Engineer: The target is a bacterial helix-turn-helix domain-containing protein: MLVEKLLLKPEEAAEVLSIGRSKVYELIGTGELASVRIGASRRIPAEALVEFVSRLRGLVTDSAAGGRP

The starting design is an 82-residue minibinder: SPREVRRAFRELRRLKRIIRRYARKYPEFRRDLLHVLRYLDRAERALRRRPSRRALRRARNGINFATDFLEYVAEKLAEDNQ

Modelled complex:
Amino acid sequence: MLVEKLLLKPEEAAEVLSIGRSKVYELIGTGELASVRIGASRRIPAEALVEFVSRLRGLVTDSAAGGRP
Amino acid sequence: SPREVRRAFRELRRLKRIIRRYARKYPEFRRDLLHVLRYLDRAERALRRRPSRRALRRARNGINFATDFLEYVAEKLAEDNQ
Repeated sequence: MLVEKLLLKPEEAAEVLSIGRSKVYELIGTGELASVRIGASRRIPAEALVEFVSRLRGLVTDSAAGGRP
Repeated sequence: SPREVRRAFRELRRLKRIIRRYARKYPEFRRDLLHVLRYLDRAERALRRRPSRRALRRARNGINFATDFLEYVAEKLAEDNQ
């Protein structure tokens, strides 16, 4: 039975985002990527990944909003 | 505060020492550890240039980053020793 992961390990988040493992820990440290702790274990909510990517796309695509009269 | 600044410098220097040692000892983590080291260097320089709330926050972010990554490295090393 396949169940979608709601919480990812930092190394899994790195793979999904196609970035380095230390970069994920940097983003967590700066607060740019939301995370939670379960005991000593740190996990990244799947929605945090989506929000992070969305923010990057928003910065890249906002110039298209210049279609005003 | 001056006390928070002194504590941050102490922690940054301690973590940089550990990071350098690990980078020399464990080649497989070297690239990532050097990334951490560069971040700590920048945070330390910013704090030295102007000890402000922003510089302190950046130093704390770096301390958290380095601490969390060192714990990850330690975990992976323990797995290899089983």

Where do they meet?

Analyst: The binder's second and third helices lie against a helical stretch of the target from Arg21 to Thr30, with salt bridges reaching the target's Glu11 and Arg42. All structures and binding effects here are computed, not measured.

Engineer: How would glycine in place of the binder's Asp68 change the interaction?

Analyst: It is predicted to strengthen it. Asp68, on the third helix, rests against the target's Tyr25 and forms a salt bridge with its Arg42, whereas glycine only grazes Tyr25. A side chain here may cost more in crowding than its contacts repay. The edit is kept.

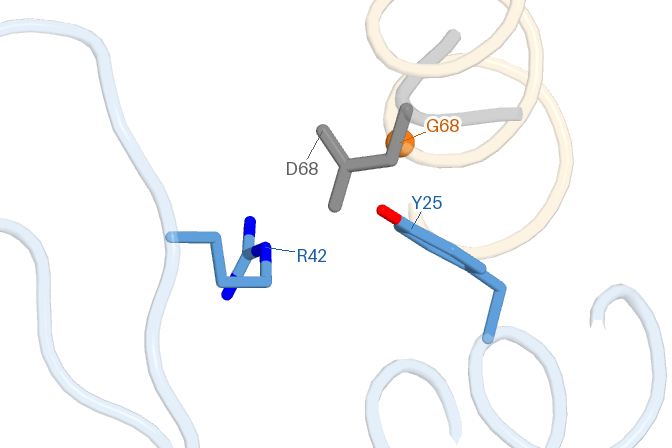
Glycine in place of Asp68, with the old side chain gray, the new residue orange, and the target's Tyr25 and Arg42 blue. Dashes in these pictures mark polar contacts in a single prediction; the discussion ignores those that don't recur across predictions.

Engineer: What would you expect asparagine in place of Phe69 to do to binding?

Analyst: Probably weaken it greatly. This third-helix ring lies against the target's Arg21, Ser22 and Tyr25, and a small polar amide is likely a poor substitute for its broad nonpolar face. The variant cannot be placed reliably on the target, so its contacts are unknown.

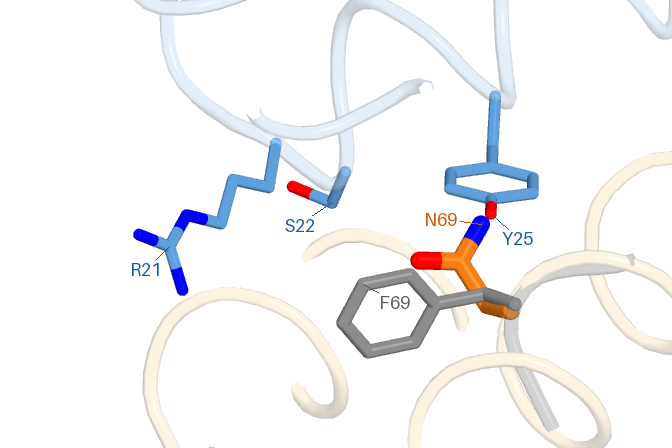
Asparagine in place of Phe69, overlaid on the earlier design's pose beside the target's Arg21, Ser22 and Tyr25.

Engineer: Does lysine in place of Phe69 cost us anything?

Analyst: Yes, a great deal of predicted binding is lost. The docking is uncertain, but lysine removes the ring and would bring a positive charge near the target's Arg21, either of which could hurt.

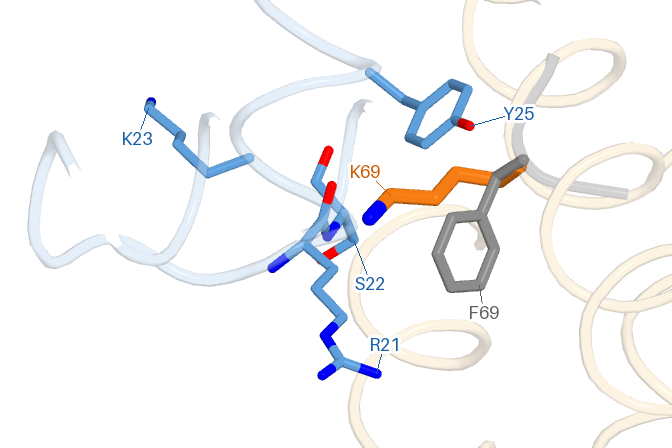
Lysine in place of Phe69, overlaid on the earlier pose beside the target's Arg21, Ser22, Lys23 and Tyr25.

Engineer: Would serine in place of Asp32 make the binder better?

Analyst: Probably not; it looks far worse. Asp32, on the second helix, touches the target's Ser22 and hydrogen-bonds to it. Serine is shorter and uncharged, so it may fail to hold that bond, though the variant yields no dependable structure of the complex to confirm this.

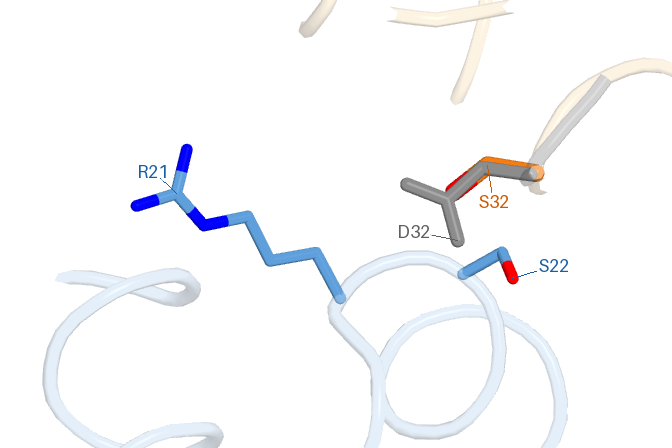
Serine in place of Asp32, overlaid on the earlier pose near the target's Arg21 and Ser22.

Engineer: What consequence does aspartate in place of Asn61 have?

Analyst: Predicted binding becomes stronger. Both residues sit against the target's Gly29 and Thr30 from the third helix, so the contacts don't explain the gain. Since their shapes are similar, the negative charge may be what helps. This edit joins Gly68 in the best design so far.

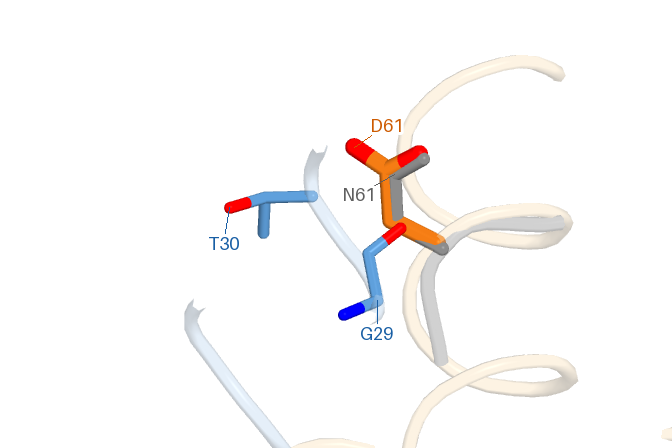
Aspartate in place of Asn61, beside the target's Gly29 and Thr30.

Engineer: True or false: arginine in place of Tyr39 strengthens predicted binding.

Analyst: False; it is predicted to get much weaker. Tyr39, on the second helix, leans on the target's Glu26. Arginine could in principle pair with that glutamate, yet no trustworthy arrangement emerges. The ring's packing seems to matter more than an opposite charge.

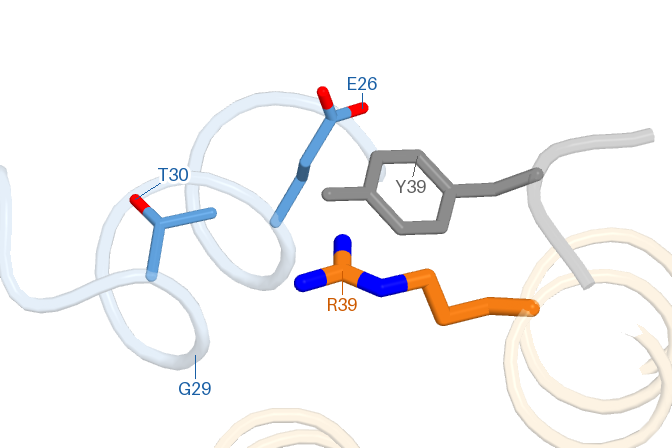
Arginine in place of Tyr39, with the target's Glu26, Gly29 and Thr30.

Engineer: How would histidine in place of Phe65 change the interaction?

Analyst: It is expected to weaken it sharply. From the third helix, Phe65 covers the target's Ser22, Tyr25 and Glu26. The variant's position on the target is unclear, but histidine's smaller, more polar ring probably suits this central patch poorly.

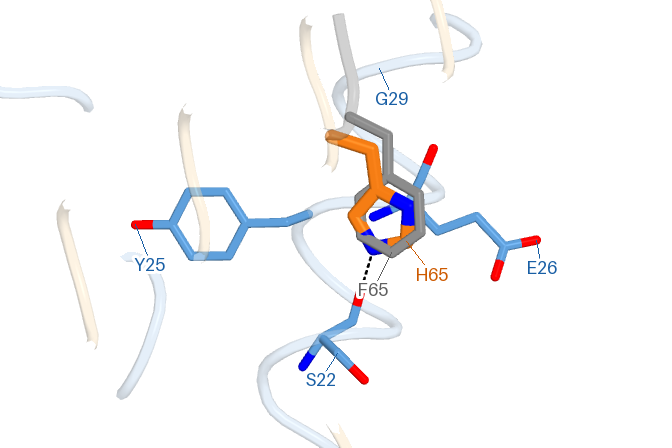
Histidine in place of Phe65, with the target's Ser22, Tyr25, Glu26 and Gly29.

Engineer: What would you expect lysine in place of Arg48 to do, if anything?

Analyst: Probably nothing. Neither residue makes lasting contact with the target from this second-helix position, and the positive charge is preserved. Arg48 stays.

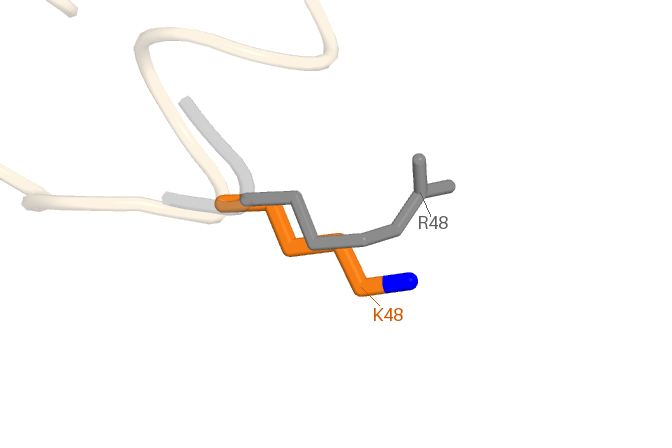
Lysine in place of Arg48, with no target residue close enough to show.

Engineer: Does aspartate in place of Phe69 cost us anything?

Analyst: Yes, modelled binding falls steeply. In the best design so far, the ring meets the target's Ser22 and Tyr25; with aspartate, the fit is unresolved. Negative charge fails here as positive charge does, which points to the loss of nonpolar packing.

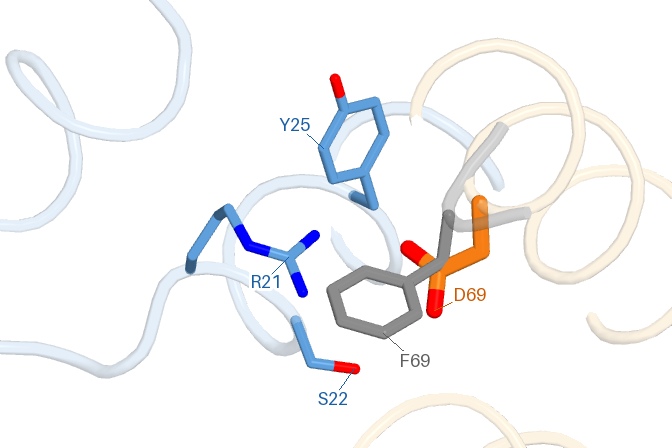
Aspartate in place of Phe69, near the target's Arg21, Ser22 and Tyr25.

Engineer: Would glutamate in place of Asp61 make the binder better?

Analyst: Probably not; it looks worse. Glutamate still touches the target's Gly29 and Thr30, but the binder's Asn64 loses its contact with Gly29. The charge is the same, so the extra length may disturb the local fit. Asp61 stays.

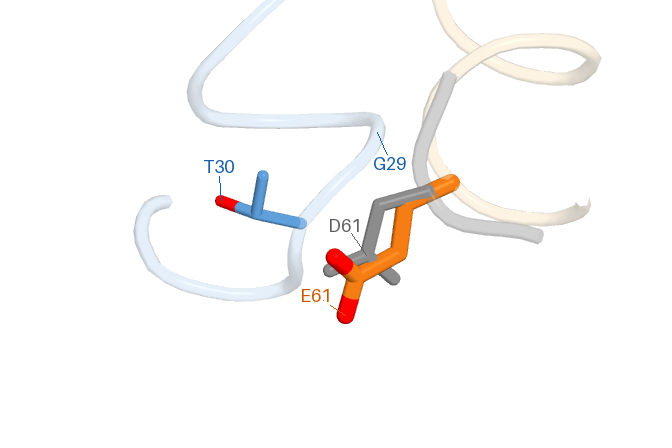
Glutamate in place of Asp61, beside the target's Gly29 and Thr30.

Engineer: What consequence does methionine in place of the binder's Ser1 have?

Analyst: Computed binding becomes stronger. Neither residue, in the loop at the start of the chain, keeps contact with the target. Elsewhere, the target's Arg21 gains a backbone hydrogen bond with the binder's Glu28 and packing from its Phe29 and Asp32, while losing a hydrogen bond with its Tyr72. That rearrangement may underlie the gain, but how methionine would cause it is unclear. The edit is carried forward.

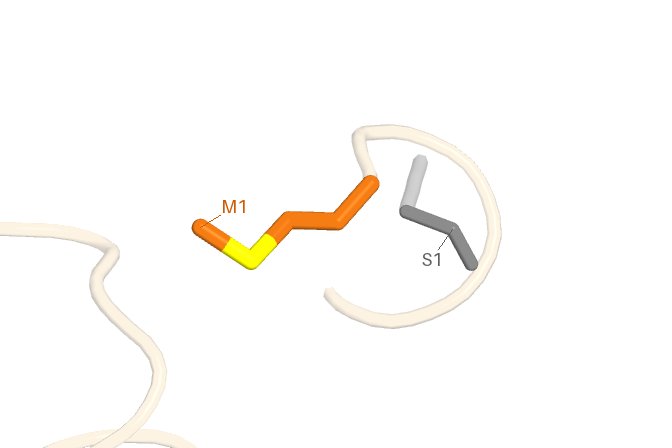
Methionine in place of Ser1, with no target residue near enough to draw.

Engineer: True or false: leucine in place of Ala8 strengthens predicted binding.

Analyst: False; the prediction is essentially unchanged. Neither side chain steadily engages the target from the first helix, so the added nonpolar bulk apparently has nothing there to grip. Ala8 stays.

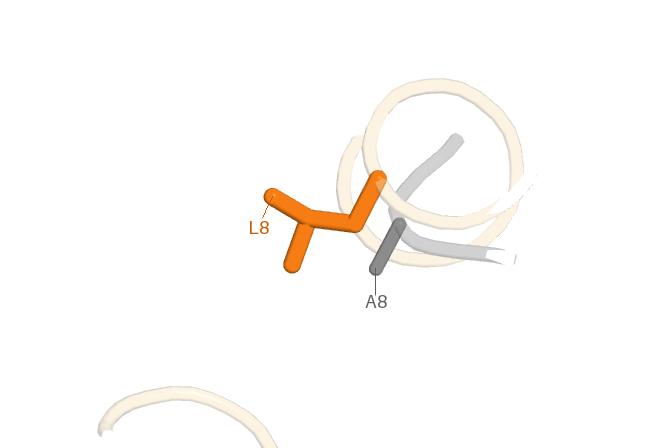
Leucine in place of Ala8, with no target residue in range.

Engineer: How would leucine in place of Phe69 change the interaction?

Analyst: It is predicted to weaken it. Phenylalanine spans the target's Arg21, Ser22 and Tyr25, while leucine reaches only Tyr25, although the binder's Tyr72 regains its hydrogen bond to Arg21. The setback is milder than with the polar or charged replacements, suggesting that nonpolar character helps and the ring's breadth matters too.

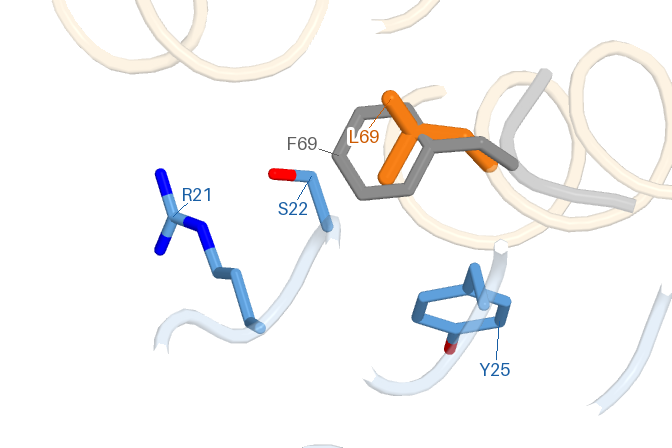
Leucine in place of Phe69, with the target's Arg21, Ser22 and Tyr25.

Engineer: What would you expect asparagine in place of Gly68 to do to binding?

Analyst: I would expect it to weaken binding. Where glycine just brushes the target's Tyr25, asparagine presses against it and hydrogen-bonds to the target's Arg42. The bond from the binder's Tyr72 to the target's Arg21 also returns. Despite their added contacts, both asparagine and aspartate trail glycine, perhaps because glycine lets the helix settle more comfortably.

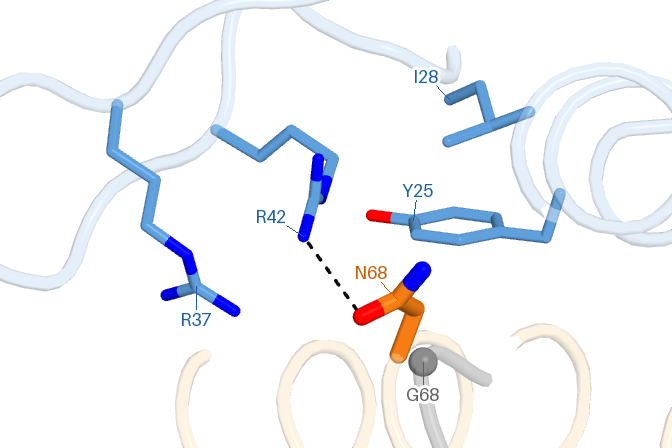
Asparagine in place of Gly68, with the target's Tyr25, Ile28, Arg37 and Arg42.

Engineer: Does isoleucine in place of the binder's Leu56 cost us anything?

Analyst: No cost; predicted binding holds. This third-helix position has no persistent target contact before or after, and the side chains are alike in size and hydrophobicity. With no gain, Leu56 stays.

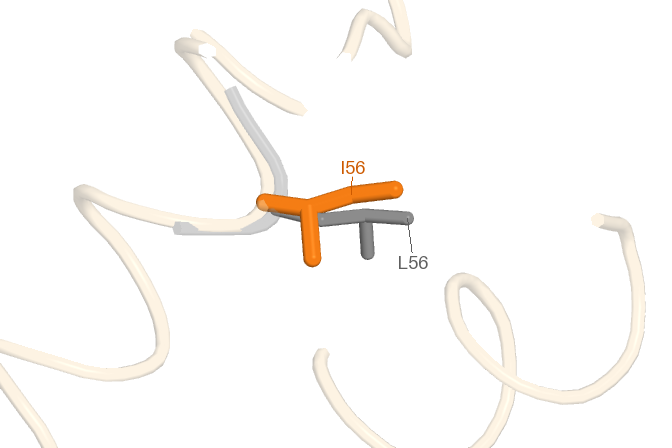
Isoleucine in place of Leu56, with no target residue close enough to appear.

Engineer: Would asparagine in place of Tyr39 make the binder better?

Analyst: Probably not; it looks worse. Asparagine trades packing against the target's Glu26 for a hydrogen bond to it, and the binder's Glu75 gains a hydrogen bond to the target's Ser41. These apparently fail to make up for the ring, in keeping with the arginine variant.

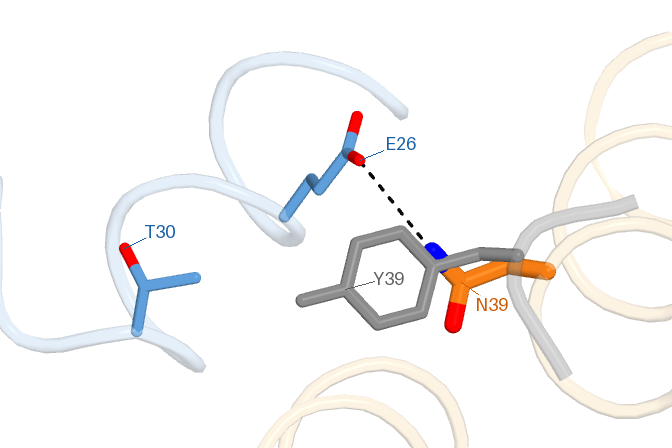
Asparagine in place of Tyr39, beside the target's Glu26 and Thr30.

Engineer: Which design comes out best overall?

Analyst: The one with methionine in place of Ser1, aspartate in place of Asn61 and glycine in place of Asp68. It is predicted to bind far better than the start, and its interface is modelled with confidence. Its sequence is: MPREVRRAFRELRRLKRIIRRYARKYPEFRRDLLHVLRYLDRAERALRRRPSRRALRRARDGINFATGFLEYVAEKLAEDNQ

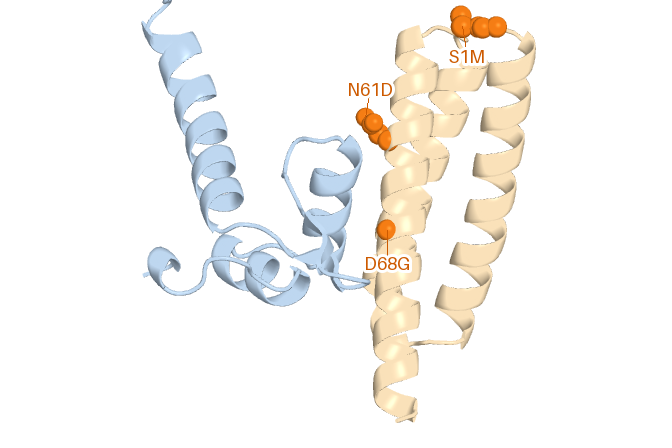
The final complex, with the target pale blue, the binder pale orange, and the edits at positions 1, 61 and 68 as orange spheres.

Engineer: So what does this target want from a binder?

Analyst: The predictions favor aromatic rings against the target's helix: the binder's Phe65 and Phe69 over the target's Ser22 and Tyr25, and its Tyr39 on the target's Glu26. They also favor short acidic side chains on the binder, with Asp61 beside the target's Gly29 and Thr30, and Asp32 hydrogen-bonded to the target's Ser22 and salt-bridged to its Arg21. Glycine does best of the residues tried at binder position 68, and Met1 helps for reasons that remain unclear.

The binder's His35 hydrogen-bonds to the target's Ser22 and Glu26, while its Glu71 and Lys76 pair with the target's Arg37 and Glu11 respectively, but no variant tests these. Conservative edits away from the interface make little difference. The predictions argue against shortening Asp32 to serine, lengthening Asp61, or exchanging the rings at 39, 65 and 69 for smaller, more polar or charged side chains, even when a new hydrogen bond is on offer.